A protein surface rich in glycine, alanine and proline poses a chemical problem: it offers few large side chains for a partner to grip, and much of its polar character lies in the backbone. The site considered here, on an actinomycete lectin or possibly one domain of it, was such a surface, with glutamines and aspartates scattered across its strands and loops. All structures were predicted, and every verdict on binding was computed from those models, not measured.

The target sequence was: ATGQISGLGGKCVDVAAGGTANGTAVQLYDCNGTAAQQWSVGGDGTIRALGKCLDVASGGTANGTQVQLWDCNGSAAQQWATPAARDIVNPQADKCLDVTGGSAVNGARLQIWTCTGAANQKWTVTR

The starting design, a 65-residue minibinder, was: MLIKKFKYKNKEVVVVRPKDLPDHIFNFRYESDGEPLGVVSYKNGKYKYYGDEDSLKEEVLKVIK

Here is the predicted structure of the unmutated complex.
Amino acid sequence: ATGQISGLGGKCVDVAAGGTANGTAVQLYDCNGTAAQQWSVGGDGTIRALGKCLDVASGGTANGTQVQLWDCNGSAAQQWATPAARDIVNPQADKCLDVTGGSAVNGARLQIWTCTGAANQKWTVTR
Amino acid sequence: MLIKKFKYKNKEVVVVRPKDLPDHIFNFRYESDGEPLGVVSYKNGKYKYYGDEDSLKEEVLKVIK
Repeated sequence: ATGQISGLGGKCVDVAAGGTANGTAVQLYDCNGTAAQQWSVGGDGTIRALGKCLDVASGGTANGTQVQLWDCNGSAAQQWATPAARDIVNPQADKCLDVTGGSAVNGARLQIWTCTGAANQKWTVTR
Repeated sequence: MLIKKFKYKNKEVVVVRPKDLPDHIFNFRYESDGEPLGVVSYKNGKYKYYGDEDSLKEEVLKVIK
């Protein structure tokens, strides 16, 4: 199924400016119904928008590693688990999709961070 | 690459090691509709389950160990 992923402040996971270049920022933004906010959670472990994949930059595992849009390449940087506790986890890093700074401002970058259970790491995924 | 199939709650579950992923990540999903059911990783000699059901965890671990 394809749809929005919403989180902190009722805002959505968003591909910045609807850009499709590799490395395009993924951010929190007001839910607006555009293609930049339409995500498909795949049975192969990917989360896809605009023909590309949600990706941990450079396959990093450290807290604060940025999340971006990148060509789907089958790597562990593009593997996500979406358990019922509303976390989105990158198993390679054992870390959670996280709104940088914990504040629901438009344009806040998404990153991976140690799973804390806090609201900036809780997501509602369309399945 | 498909590793195994097994029945869980009257549905077939497939355990897959995606083709271009490191050896340490196993996805599993219902075969019929592809609904993702979770991931198991193997790191530092330990398996870690990212999913929602302890009984499914036990079945997947039997298959991949």

Each trial made one or more swaps in the incumbent, the best binder up to that point, and was judged against it.

## Trial 1: L21F/K43R/Y50W

In the starting binder, loop residue L21 lay against the target's G74, S75, A76 and Q79. On neighboring binder strands, K43 hydrogen-bonded to the backbone of target P91 and Q92, while Y50 covered A81, V89 and P91 and hydrogen-bonded to D94. Enlarging all three was computed to be unfavorable. No reliable complex emerged, so crowding and loss of the tyrosine hydroxyl were only possible explanations.

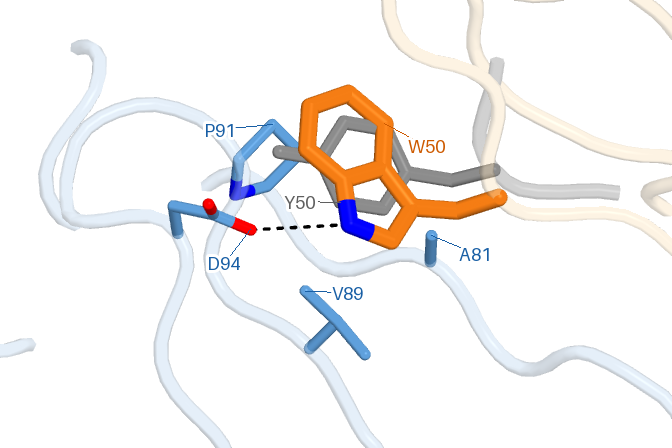
Y50W is shown with target A81, V89, P91 and D94, with the old side chain gray, the new one orange and target residues blue. Dashes in these pictures mark polar contacts in a single prediction; the description keeps to bonds found in a majority of the models.

## Trial 2: I25W

I25, on the binder's third strand, only grazed the target's A76, Q79 and Q92. Tryptophan here was predicted to be harmless but no real gain, and it was not kept. The ring rested on those residues and reached P91, but binder K43 lost its hydrogen bond to target Q92, perhaps offsetting the added contact.

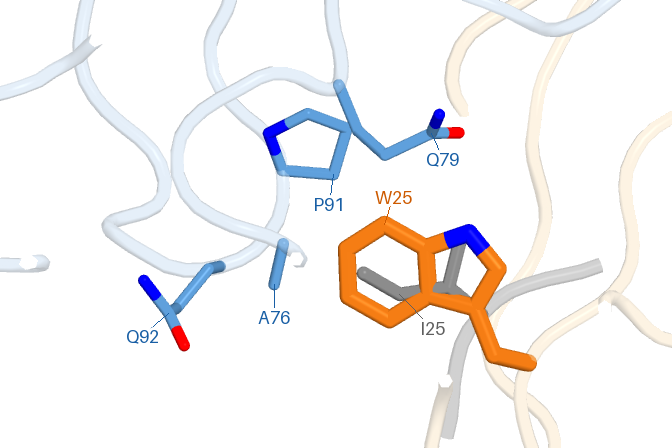
I25W is shown with target A76, Q79, P91 and Q92.

## Trial 3: R29Y

R29, on the same strand, lay against target G43 and hydrogen-bonded to its backbone. With tyrosine, computed binding stayed about level, and the incumbent remained. The ring kept the contact without the hydrogen bond, suggesting a roughly even trade.

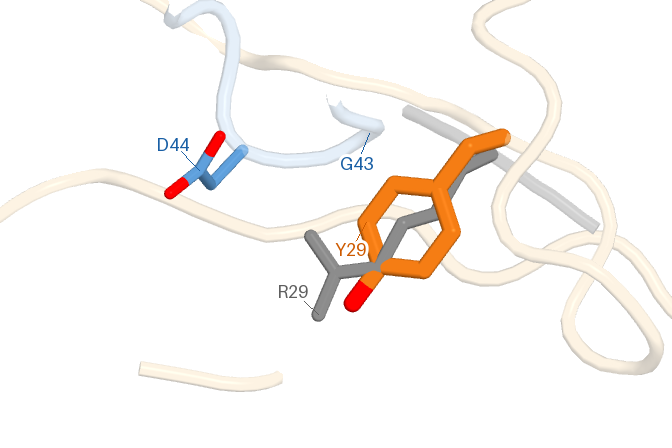
R29Y is shown with target G43 and D44.

## Trial 4: L21A/P36E/K43E

Binder L21 met the target's G74–A76 loop and Q79, P36 on the fourth strand sat against G43, and K43 bonded to the backbone of P91 and Q92. Computed binding went down sharply, and the model could not place the binder convincingly. Alanine offers less surface than leucine, and glutamate cannot donate hydrogen bonds as lysine does, but no swap could be singled out.

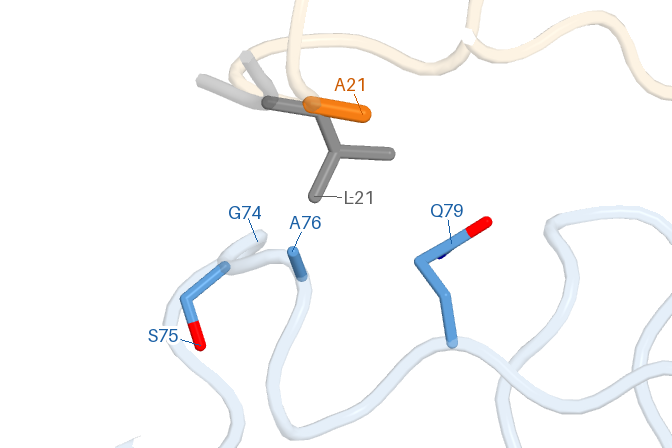
L21A is shown with target G74, S75, A76 and Q79.

## Trial 5: P36V/D52L

Binder P36 touched target G43, while loop residue D52 contacted P83 and A84 and hydrogen-bonded to the A84 backbone. The pair of swaps was predicted to be very harmful, leaving no dependable binding arrangement. Leucine lacks a polar group to meet that backbone, and valine lacks proline's rigidity; either may have mattered.

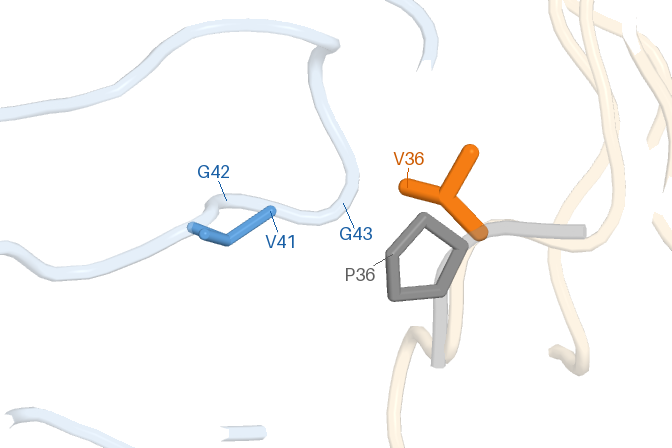
P36V, laid onto the earlier design's pose, is shown with target V41, G42 and G43.

## Trial 6: G34D

G34, on the binder's fourth strand, scarcely reached target G43. Aspartate was computed to be favorable, and this variant became the incumbent. Both the main chain and the side chain of D34 hydrogen-bonded to the G43 backbone. Glycine leaves its backbone accessible, which probably suited a short polar partner. Binder L21 meanwhile drew away from target S75 and Q79.

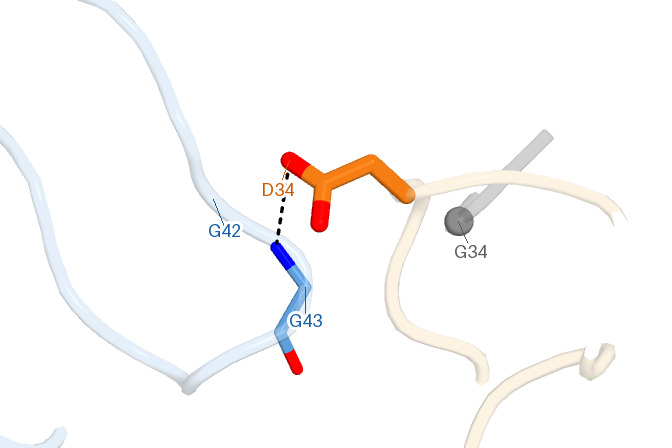
G34D is shown with target G42 and G43.

## Trial 7: K43N/D52W

Binder K43 bonded to the backbone of target Q92, and D52 bonded to that of A84 while also touching P83. The swaps were computed to be strongly unfavorable, and the binder's placement became uncertain. Asparagine may have been too short to reach, or tryptophan too bulky for the loop.

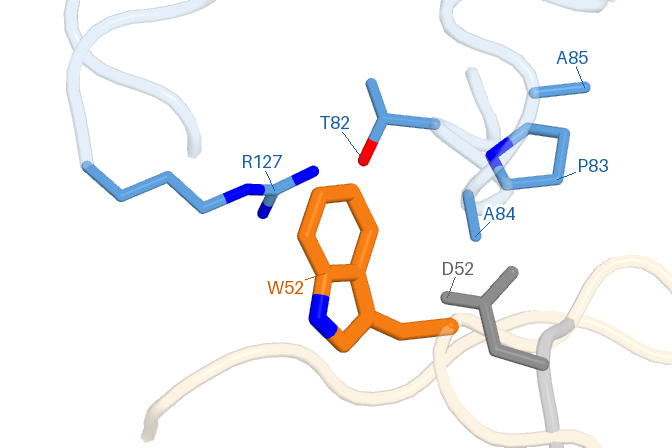
D52W is shown with target T82, P83, A84, A85 and R127.

## Trial 8: I25W/F26Y/S41V

Binder I25 now leaned on target Q92, whereas F26 and S41 had no persistent target contacts. Computed binding went up substantially, and all three swaps were carried forward. W25 spread across the target's A76, Q79, P91 and Q92, binder V41 brushed P91, and Y26 stayed out of contact. The broad ring was a plausible contributor, but it had been neutral alone in trial 2, so its benefit may have depended on D34 or the accompanying swaps.

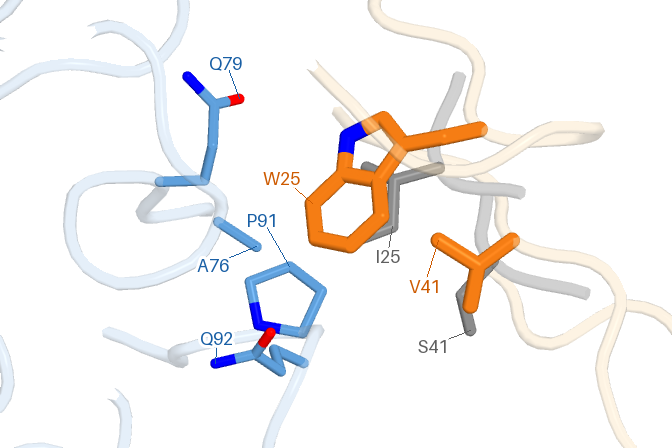
I25W and S41V are shown with target A76, Q79, P91 and Q92.

## Trial 9: W25S/P36S/K43H

Binder W25 covered the target's A76, Q79, P91 and Q92, P36 lay along G42 and G43, and K43 bonded to the Q92 backbone. Replacing them was predicted to be severely harmful. No credible pose was found, plausibly because the serines removed nonpolar surface and histidine lacked lysine's reach.

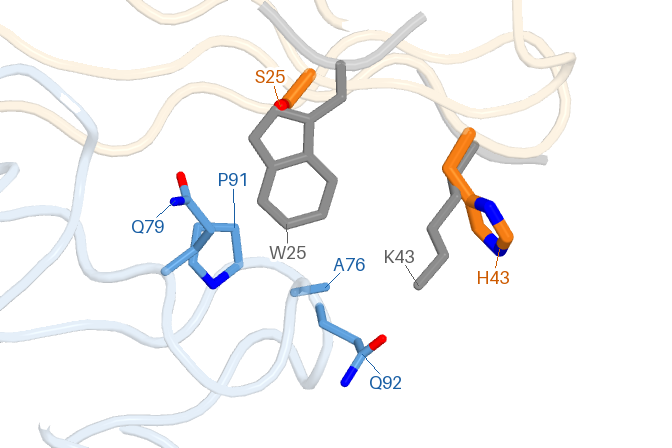
W25S and K43H, laid onto the earlier design's pose, are shown with target A76, Q79, P91 and Q92.

## Trial 10: E12L/V39I

E12, on the binder's second strand, had no steady contact with the target; V39, on the fourth, rested on target A81 and P91. Together the swaps were predicted to be helpful, and both entered the incumbent. I39 kept the same partners, L12 remained out of contact, and binder D52 regained a contact with target P83. Isoleucine's extra carbon may have filled the nonpolar patch better, although an indirect effect of L12 could not be excluded.

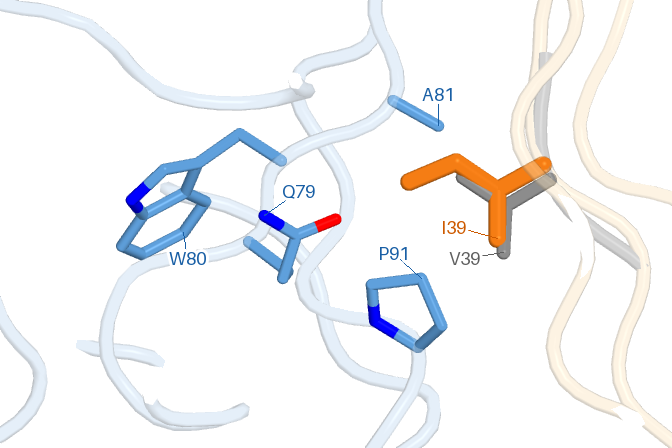
V39I is shown with target Q79, W80, A81 and P91.

## Trial 11: W25N/D34H

Binder W25 spanned the target's A76, Q79, P91 and Q92, and D34 held G43 through both main chain and side chain. Computed binding went down steeply. N25 made no lasting contact, and H34 kept only the main-chain bond. Both losses probably counted, and contacts gained elsewhere did not compensate.

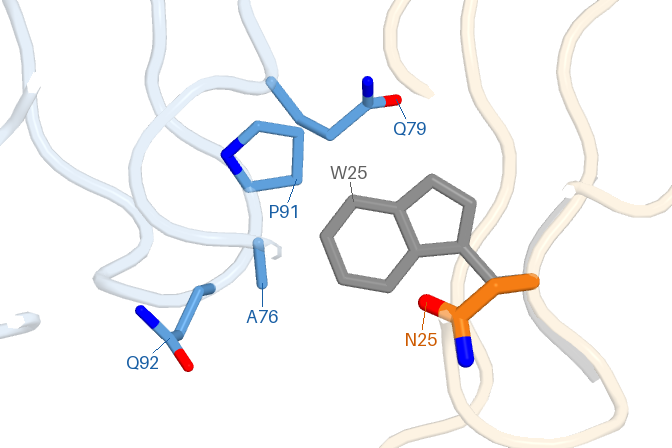
W25N is shown with target A76, Q79, P91 and Q92.

## Trial 12: L21K/N27P/D34G

Binder L21 touched the target's S75, A76 and Q79, N27 on the third strand hydrogen-bonded to Q79 and the D44 backbone, and D34 bonded to G43. This combination was computed to be highly unfavorable, with no trustworthy complex to inspect. Proline and glycine removed side-chain hydrogen bonding, and proline may also have distorted the strand.

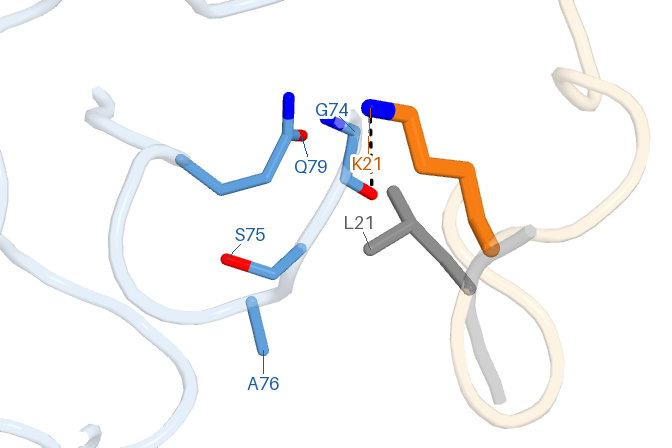
L21K is shown with target G74, S75, A76 and Q79.

## Trial 13: W25M

Only the binder tryptophan lying across target A76, Q79, P91 and Q92 was changed. With methionine, computed binding went down markedly. M25 reached Q79, P91 and Q92 but missed A76, and binder K43 lost its bonds to the P91 and Q92 backbone. This single swap showed that the incumbent relied on W25. Being nonpolar was apparently not enough; the ring's breadth and rigidity probably mattered.

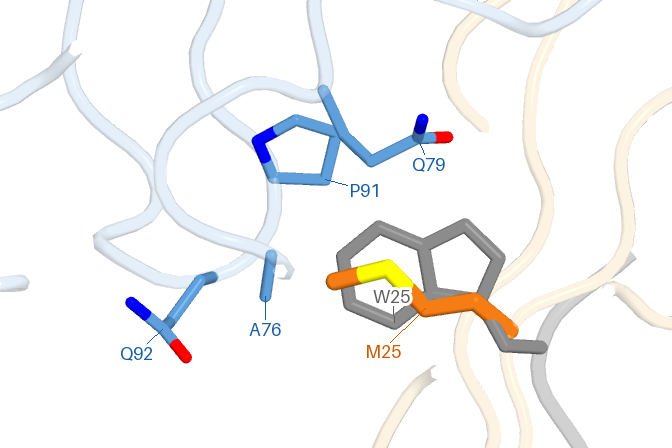
W25M is shown with target A76, Q79, P91 and Q92.

## Trial 14: R29Y

Binder R29 still lay against target G43, though now without a steady hydrogen bond. The swap to tyrosine was predicted to be helpful and was adopted. Y29 rested on G43, and binder D34 gained contact with target G42. A flat ring can lie close to glycine, and unlike in trial 3 there was no bond to give up, which may explain the different outcome.

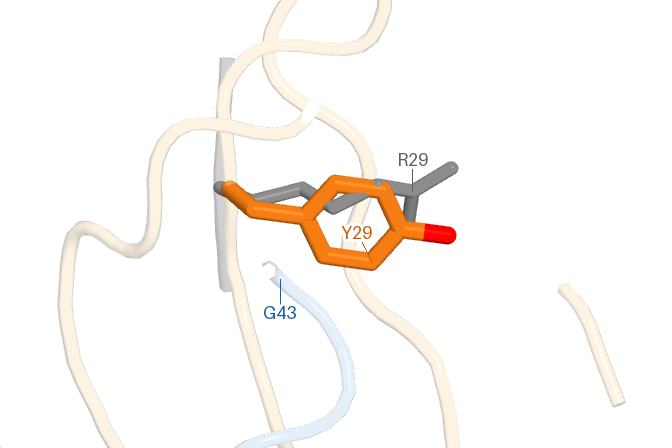
R29Y is shown with target G43.

## Trial 15: W25Q/P36T/V41Y

Binder W25 covered its usual patch and now also hydrogen-bonded to target Q79. Binder P36 sat on the target's V41 and G42, while the binder's own V41 skimmed target P91. The swaps were computed to be very unfavorable. Q25 held on to Q79 alone, T36 made only glancing contacts, and Y41 met P91 and Q92. A preserved hydrogen bond and a new ring nearby apparently could not replace the lost packing.

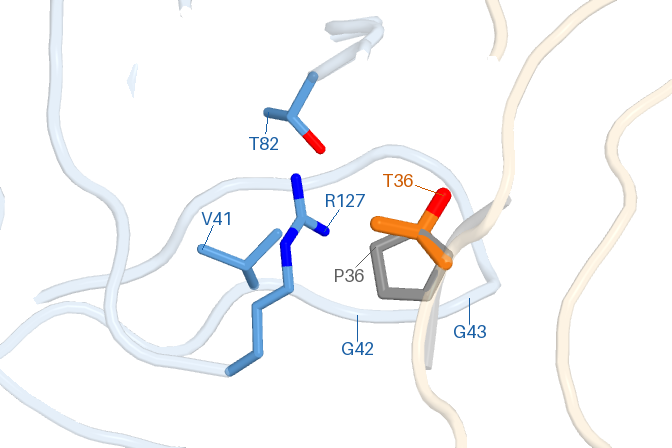
P36T is shown with target V41, G42, G43, T82 and R127.

## Trial 16: D34S/E35K/P36G

Along the binder's fourth strand, D34 touched target G42 and bonded to G43, E35 just reached R127, and P36 lay on the target's V41 and G42. Computed binding went down by a wide margin. S34 retained only the main-chain bond, G36 made little contact, and K35 pressed against R127. Weaker packing, the lost side-chain bond and neighboring positive charges could each have contributed.

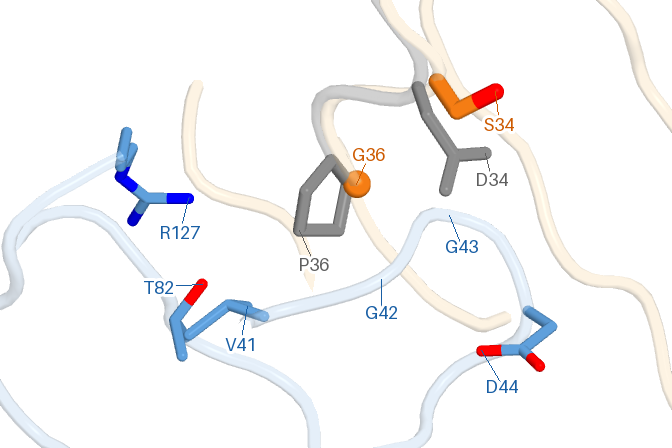
P36G and D34S are shown with target V41, G42, G43, D44, T82 and R127.

## Trial 17: N27G/Y29F/G38Y

Binder N27 bridged target D44 and Q79, Y29 lay on G43, and G38 had no regular partner. The trio was predicted to be very harmful, and no well-defined complex resulted. Glycine could not make the asparagine's side-chain bonds, and tyrosine may not have fitted at position 38. The effect of removing the hydroxyl at 29 remained unknown.

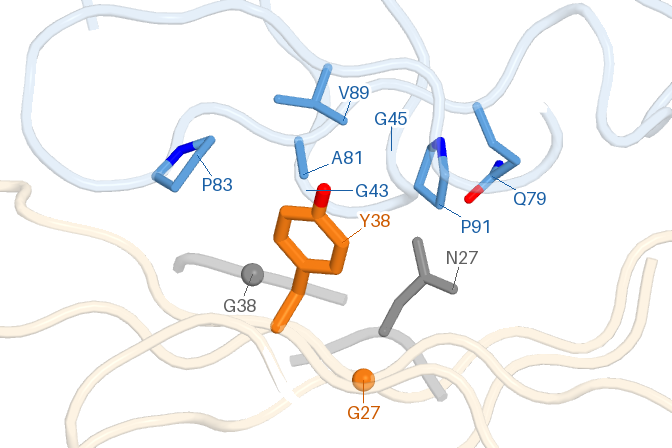
N27G and G38Y are shown with target G43, G45, Q79, A81, P83, V89 and P91.

## Trial 18: N27S/D34T/Y50W

Binder N27 bonded to target D44 and Q79, D34 to G43, and Y50 to D94 while covering A81, V89 and P91. These swaps were computed to be strongly unfavorable, and the model settled on no convincing pose. Each replacement could still form hydrogen bonds, but perhaps not with the reach and direction required.

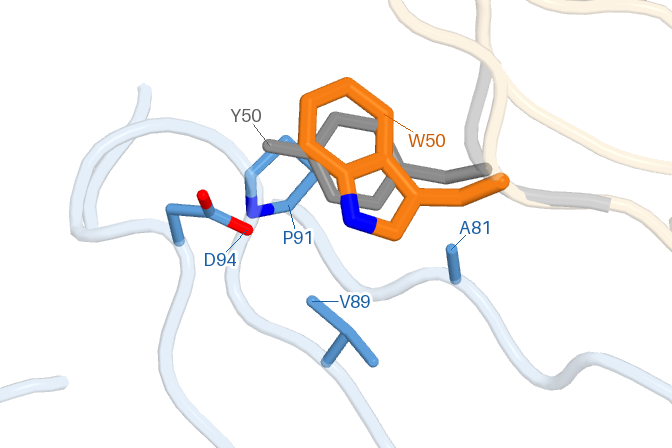
Y50W is shown with target A81, V89, P91 and D94.

## What the target wants from a binder

The best design was the incumbent from trial 14, carrying E12L/I25W/F26Y/R29Y/G34D/V39I/S41V. Its predicted binding was far better than that of the start, and its interface was modelled with confidence.

Its sequence was: MLIKKFKYKNKLVVVVRPKDLPDHWYNFYYESDDEPLGIVVYKNGKYKYYGDEDSLKEEVLKVIK

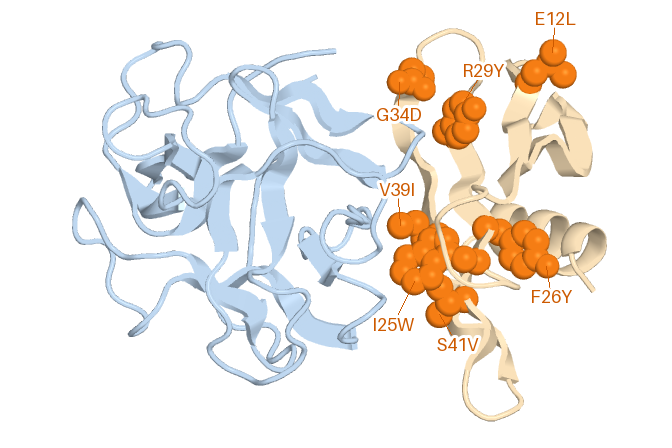
The final complex is shown with the target pale blue, the binder pale orange and the side chains that differ from the start as orange spheres.

The predictions favored broad rings on this surface of small residues, together with polar groups that reach its backbone. Single swaps gave the clearest support, in the backgrounds tested: tryptophan at binder position 25 across target A76, Q79, P91 and Q92, aspartate at 34 bonding to target G43, and tyrosine at 29 lying against that same glycine.

The other preferences rested on modelled contacts and combined swaps. Nonpolar packing came from binder L21 at target S75, A76 and Q79, P36 at target V41 and G42, and I39 and Y50 around target A81 and P91. Binder N27 hydrogen-bonded to target D44 and Q79, K43 to the P91 and Q92 backbone, and D52 to the A84 backbone. Target D94 received a hydrogen bond from binder Y50 and a salt bridge from K48, which was never varied.

The predictions argued against smaller or more flexible side chains at binder position 25. They also disfavored every combination that replaced L21, N27, D34, P36, K43, Y50 or D52, even with similar residues, although the individual costs were not separated.